# Mutating a minibinder against an EndoU domain-containing protein

The target is an EndoU domain-containing protein from *Azospirillum agricola*.

Target sequence: MPLASGTSVRDGTATPLPADIASFFRGIPLTPALGHHIQHAEVRGEGNRLVGFHHAPNGVVPRDITTVSREAPDRNGVYRIVYTHASAPGAGSKGTTMFPDRMSHQEIMNAVRHALDNPTHWNGTSYFEGPSGHGFTIGGHIRDGVIGTAFPISETPFKT

Starting binder: MEYESYLAFVRVMHGLEFDADSQKEMEQYKEWLKEELRKVELTPEVRKEILDILSKMGPDFDKVKKELKEVMKEQ

In silico complex, binder last:
């Protein structure tokens, strides 16, 4: 009875990142600037754009931010808000997705490291996604060899 | 909204809101933005939110804004 041998040899078509890309992500440092971007809204574009603000530790919002609306957290504690910023009246309101209020700053930074160590999506230039280790996905952007933003992705579509 | 459409919408939103300083910087990921935008179910509410973000981008981004608006017309 002849032995069937051999497996069709195809390169790894299940989507692990190539080794050089995995090493690239492992080499990305976390910086205090990322922490600031997560905890504060930042004004860009001559005052007409808001970026950042993804965490209100223990529910405490910076005093120059006004929450216009807040959606109930999903099962992981991720939620969306719409807010305005006193220093950027021309920016109007902005939606942003928030890490769970109960996570500490260090837990969030550890979750971002976990996502960078286990990436599941890469657009080839700046944008990545990976698991947080807390049941939700983290997305983010890399610029100039450092991570410039990171945010949680909720499991339920948010309202507009 | 289907989760895949929602995820594409999240990617577009954050790609447009990422701290790009110039048209040239956004050109590095523009084709990815267009691909994700094609996956988005453009309800009136979603369309309005994307257009609102585009309206806040300065004239240095007019080329990218035009290209993204053309993708939105494909639906």
């Amino acid at each position: 009875m002849p032995l069937a041998s051999g497996t069709s040899v195809r390169d790894g078509t299940a989507t692990p990142l190539p080794a050089d890309i995995a090493s690239f992500f492992r080499g990305i440092p976390l910086t205090p600037a990322l922490g600031h971007h997560i905890q504060h809204a930042e004004v860009r574009g001559e005052g007409n754009r808001l970026v950042g603000f993804h965490h209100a530790p223990n529910g405490v919002v910076p005093r120059d931010i006004t929450t216009v609306s807040r959606e109930a957290p999903d099962r992981n504690g991720v939620y969306r808000i719409v807010y305005t910023h006193a220093s950027a009246p021309g920016a109007g309101s902005k939606g942003t997705t928030m890490f769970p209020d109960r996570m500490s700053h260090q837990e969030i930074m550890n979750a971002v490291r976990h996502a960078l160590d286990n990436p599941t999506h890469w657009n080839g230039t700046s944008y990545f996604e990976g698991p947080s280790g807390h049941g939700f996905t983290i997305g983010g952007h890399i610029r100039d060899g450092v991570i410039g933003t990171a945010f949680p992705i909720s499991e339920t579509p948010f309202k507009t | 909204m289907e989760y895949e459409s929602y995820l594409a919408f999240v990617r577009v939103m954050h790609g447009l809101e990422f701290d790009a300083d110039s048209q040239k910087e956004m050109e590095q990921y523009k084709e990815w933005l267009k691909e994700e935008l094609r996956k988005v179910e453009l309800t009136p509410e979603v369309r309005k939110e994307i257009l609102d973000i585009l309206s806040k981008m300065g004239p240095d981004f007019d080329k990218v804004k035009k290209e993204l608006k053309e993708v939105m017309k494909e639906q």

All structures and binding outcomes here are computed predictions; none has been measured.

## Trial 1: L68I

What follows from swapping leucine for isoleucine in binder helix 4?

L68I ranks far worse than the starting design, which remains the baseline. Neither residue holds a contact with the target. Binder K56 loses a hydrogen bond to the backbone of target A91, but the contacts do not explain so large a drop.

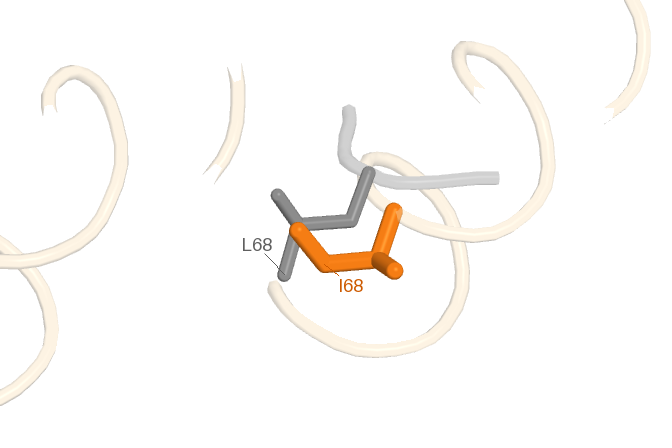
L68I, with the old side chain gray and the new one orange; target residues, blue in close-ups, are too distant to appear. Here and below, any dashes link polar atoms that lie close in one sampled model; only those that persist from model to model count as bonds in the text.

## Trial 2: Y29N and V40I

How does asparagine in helix 2 fare alongside isoleucine in a loop?

Y29N with V40I comes out far behind in the prediction. Y29 only grazes target N123, T125 and S126, whereas N29 hydrogen-bonds to them, but the binder sits differently. Position 40 makes no lasting contact. New hydrogen bonds need not mean a better design.

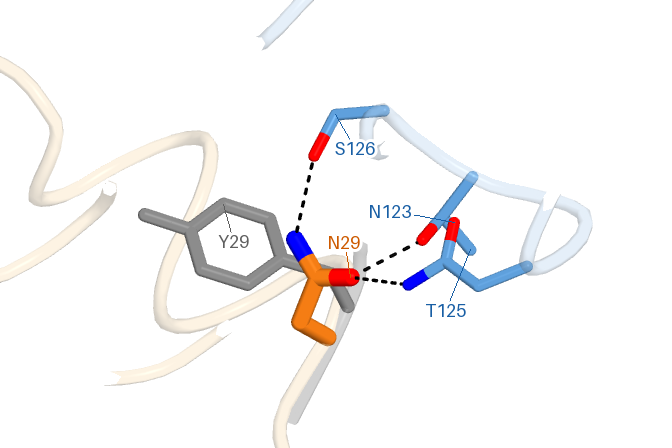
Y29N beside target N123, T125 and S126.

## Trial 3: D19S and E49Q

What happens when two acidic residues become neutral?

D19S with E49Q is expected to hurt greatly. D19 forms a salt bridge with target R44 and a backbone hydrogen bond to R143; S19 merely brushes R143. Q49 loses the salt bridge to target R80, and the binder shifts. Either lost charge pair could contribute.

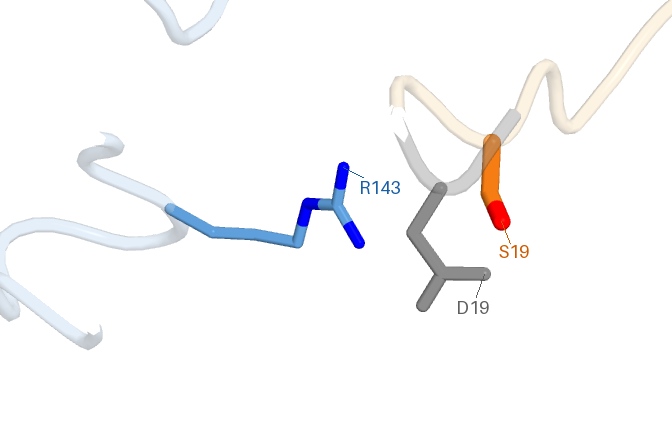
D19S near target R143, with the old binder laid onto the new pose.

## Trial 4: D21K

Does reversing the charge at position 21 matter?

D21K ranks lower. Aspartate scarcely reaches target R143, while lysine lies against it. Repulsion between the positive charges plausibly outweighs the contacts gained with target S126 and H141.

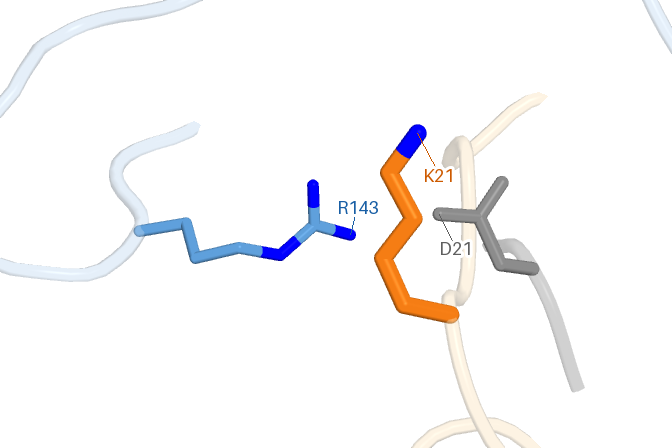
D21K beside target R143.

## Trial 5: V10I and E25K

How does a larger hydrophobic residue combine with a charge reversal in helix 2?

V10I with E25K ranks far lower, and the binder cannot be placed reliably. In the baseline, V10 rests on target I153 and E25 forms a salt bridge with target R143. Crowding or repulsion could be responsible, but the mutations are not separated.

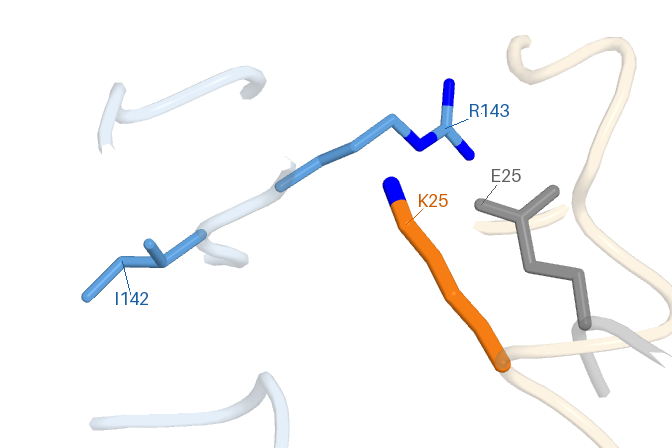
E25K near target I142 and R143, with the variant laid onto the earlier pose.

## Trial 6: M13K

What does lysine do in place of methionine in helix 1?

M13K ranks better and becomes the baseline. Methionine only skims target R80; lysine hydrogen-bonds to the backbone of target G95, which may offset its closeness to the target's positive K94. Binder Y3 and Y6 also gain hydrogen bonds, to the target's S154 backbone and R80 respectively, although binder E49 loses its salt bridge.

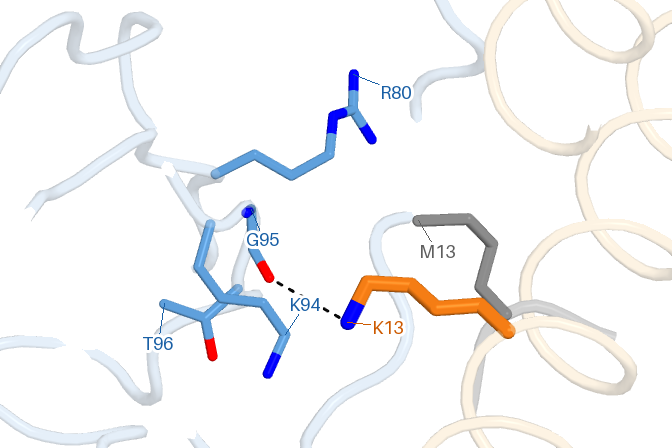
M13K among target R80, K94, G95 and T96.

## Trial 7: E45Q

Does the charge at position 45 in helix 3 matter?

E45Q is predicted to be harmless, ranking about level, and is not kept. Both side chains lie against target F158, suggesting that this contact depends more on shape than charge.

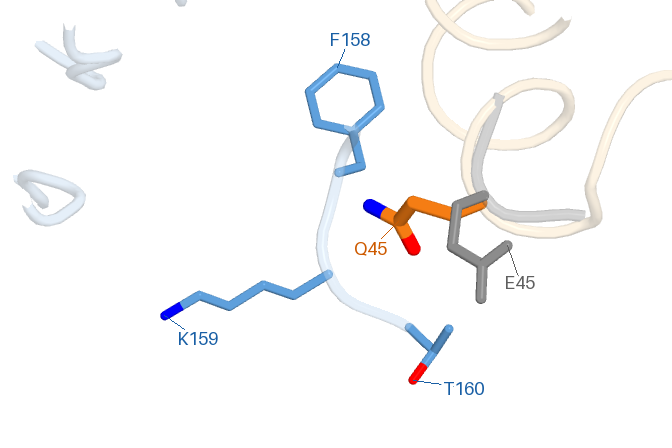
E45Q near target F158, K159 and T160.

## Trial 8: E4D and E17G

What comes of replacing two helix 1 glutamates with smaller residues?

E4D with E17G ranks far worse. Position 4 loses its contact with target G6, and position 17 its salt bridge with target K94. Glycine may also loosen the helix; each mutation's share is unknown.

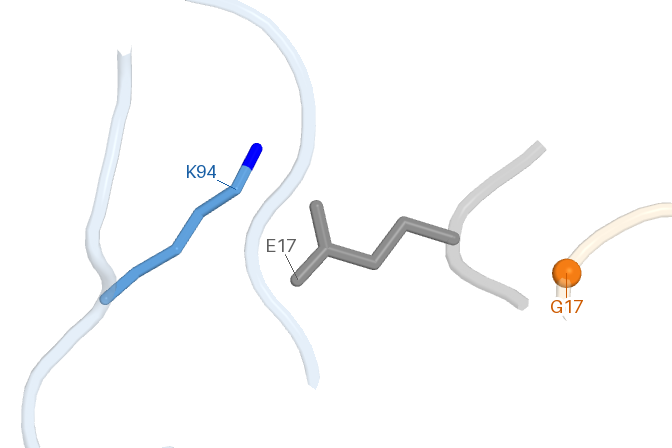
E17G beside target K94.

## Trial 9: Y3I and K56S

How do isoleucine in helix 1 and serine in helix 3 fare together?

Y3I with K56S is predicted to be very harmful, leaving no dependable binding pose. Y3 lies against target G6, R10, E155 and P157 and hydrogen-bonds to the S154 backbone, while binder K56 bonds to the backbone of target S93. Isoleucine lacks the ring and hydroxyl, and serine lacks lysine's reach, so either could matter.

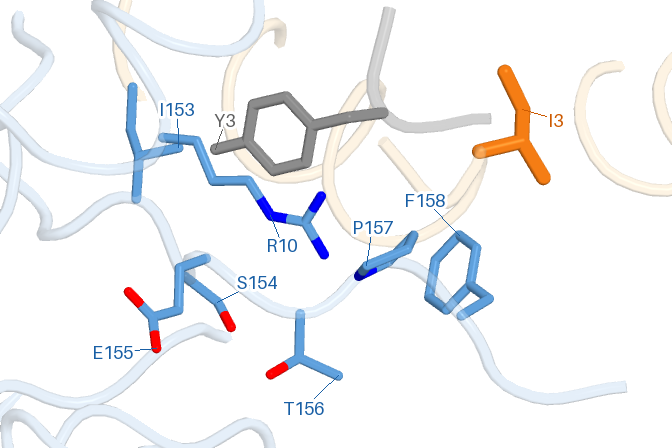
Y3I near target R10 and I153 through F158, with the variant laid onto the earlier pose.

## Trial 10: E17R

What if position 17 carries a positive charge?

E17R comes out far behind in the prediction. The salt bridge with target K94 disappears, and arginine finds no stable partner. Together with trial 8, this suggests that an acid suits this position.

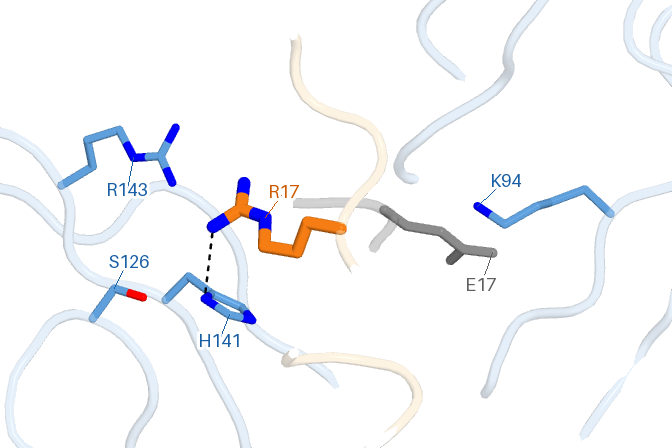
E17R with target K94, S126, H141 and R143.

## Trial 11: D19Y and V40I

How does tyrosine at position 19 fare alongside the loop isoleucine?

D19Y with V40I ranks higher, and both join M13K in the baseline. D19, by now paired with target R143, gives way to a ring that rests on target H141 and a hydrogen bond to S126. Binder F18 gains contacts with target R143 and G148, and binder D21 gains a salt bridge with target R44. Position 40 still has no steady partner, so tyrosine seems the likelier cause, though it is not tested alone.

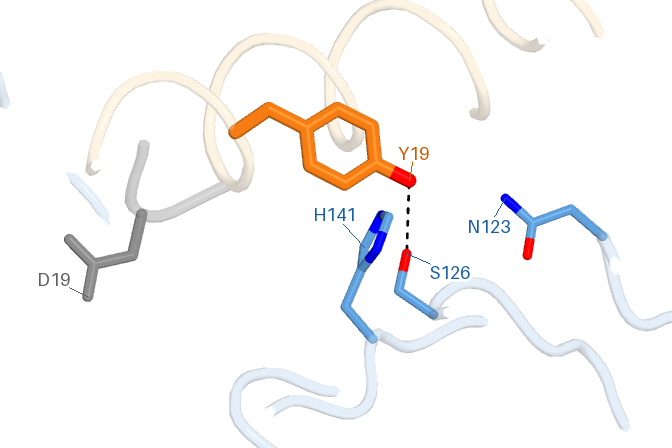
D19Y near target N123, S126 and H141, with the old binder laid onto the new pose.

## Trial 12: Y6L and A20S

What do leucine and serine do toward opposite ends of helix 1?

Y6L with A20S is expected to hurt. Y6 hydrogen-bonds to target R80 and lies against R80, S154, P157 and F158; leucine reaches only E155 and F158. Serine largely gives up alanine's contact with target R49. Poorer packing at either end could explain the result.

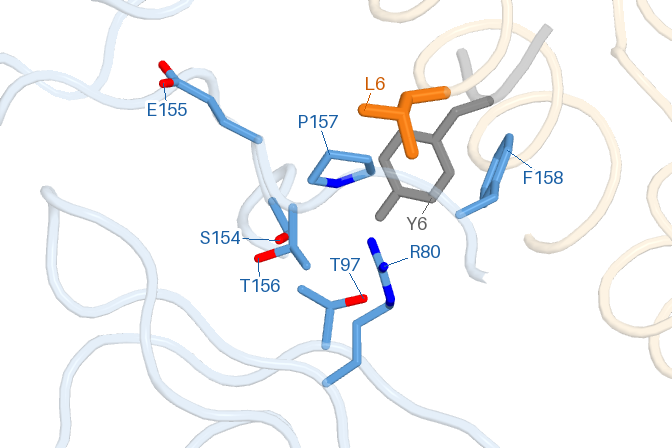
Y6L near target R80, T97 and S154 through F158.

## Trial 13: K13R and Y19E

What happens with arginine at position 13 and glutamate at 19?

K13R with Y19E ranks far lower, and the pose shifts. Arginine loses the bond to target G95 and sits against the target's positive R80. Glutamate trades tyrosine's contacts with target S126 and H141 for a salt bridge to R143, which apparently cannot compensate for the combined changes.

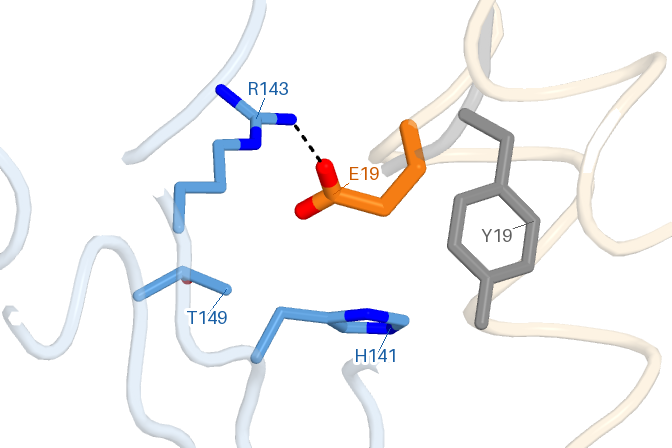
Y19E near target H141, R143 and T149, with the old binder laid onto the new pose.

## Trial 14: R11K

Are arginine and lysine interchangeable at position 11?

R11K ranks worse. Arginine lies against target H121 and Y127 and forms a salt bridge with E129. Lysine keeps only the Y127 contact and adds a hydrogen bond to target S8. Arginine's reach and flat end probably matter beyond its charge.

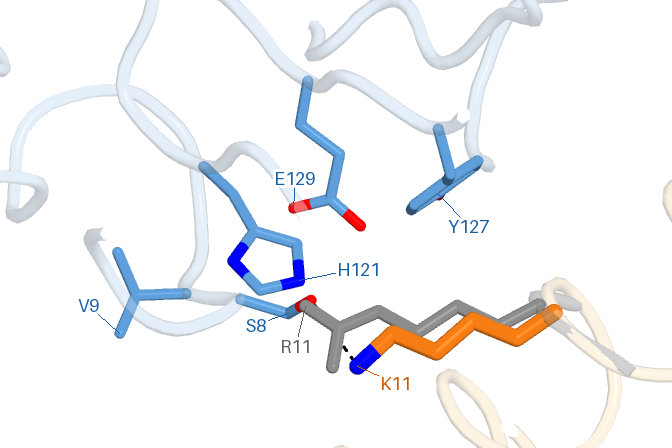
R11K among target S8, V9, H121, Y127 and E129.

## Trial 15: F18E and A20I

How do glutamate and isoleucine fare on either side of binder Y19?

F18E with A20I is predicted to be harmful. Phenylalanine covers target H141, I142, R143, G148 and T149; glutamate only touches H141 and pairs with R143. Position 20 still meets target R49, so the lost aromatic packing is a plausible, unisolated cause.

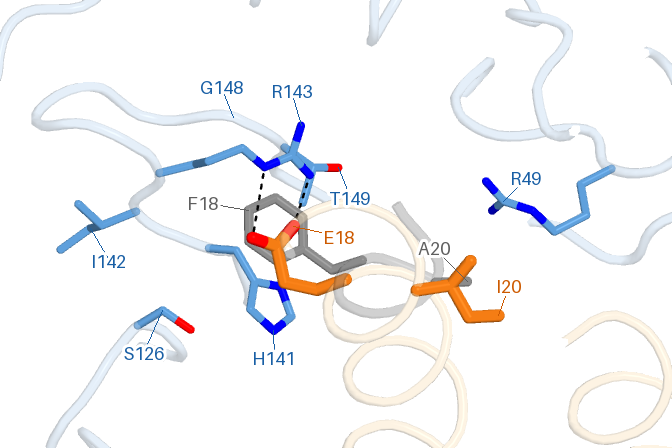
F18E and A20I with target R49, S126, H141 through R143, G148 and T149.

## Trial 16: L7G

What follows from removing the side chain at position 7?

L7G is expected to hurt greatly, and the binder's placement becomes uncertain. Leucine nestles against target V9 and I153. Glycine cannot supply that hydrophobic contact and may also destabilize helix 1.

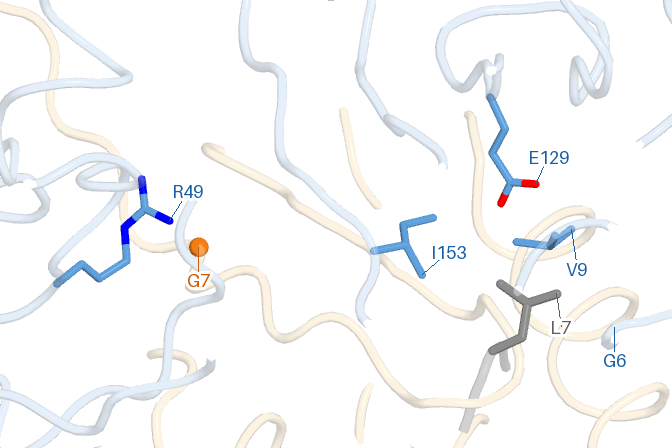
L7G with target G6, V9, R49, E129 and I153, with the variant laid onto the earlier pose.

## Trial 17: F18W and Y29H

What happens when two aromatic residues take different rings?

F18W with Y29H ranks about the same, so the baseline stands. Tryptophan keeps phenylalanine's contacts except target I142, while histidine hydrogen-bonds to target T125, where tyrosine rests in the baseline. Both may be tolerated, or their effects may cancel.

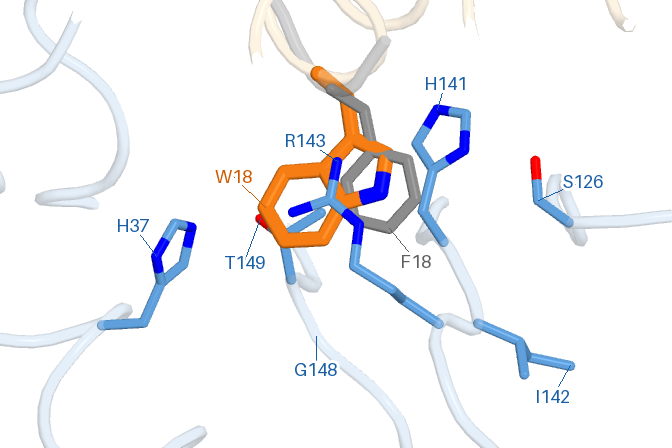
F18W among target H37, S126, H141 through R143, G148 and T149.

## The final design: M13K, D19Y and V40I

The best design comes from trial 11. It ranks far better than the start, and its interface is predicted with confidence.

Final binder: MEYESYLAFVRVKHGLEFYADSQKEMEQYKEWLKEELRKIELTPEVRKEILDILSKMGPDFDKVKKELKEVMKEQ

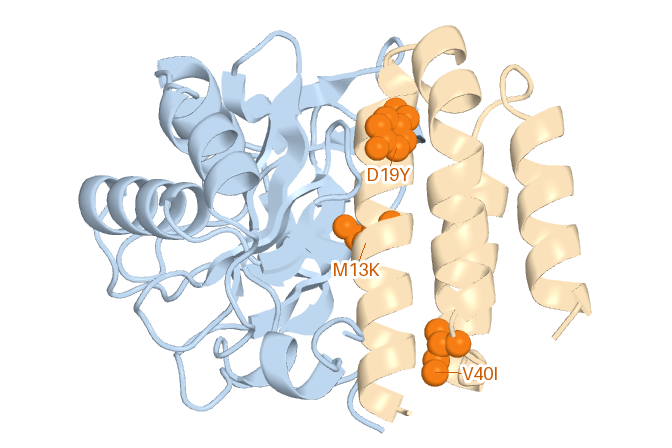
The final complex, with the target pale blue, the binder pale orange and the mutated side chains as orange spheres.

## What this target wants from a binder

Helix 1 carries most of the modelled interface. The predictions favor tyrosines at binder positions 3 and 6 along the target's S154 to F158 loop, and hydrophobic residues at 7 and 10 against target I153. They also favor a large aromatic at 18 and tyrosine at 19, both beside target H141.

Among charged residues, they favor arginine at 11 facing target E129, lysine at 13 reaching the target's G95 backbone, an acid at 17 for target K94, and acids at 21 and 25 around target R143. The preferences at 7, 11, 13, 17 and 21 rest on single mutations; the others are inferred from pairs.

The predictions argue against positive charge at 17, 21 and probably 25, glycine at contact positions in helix 1, and trading aromatic packing for a salt bridge. They also favor keeping binder L68, even though it lies away from the target.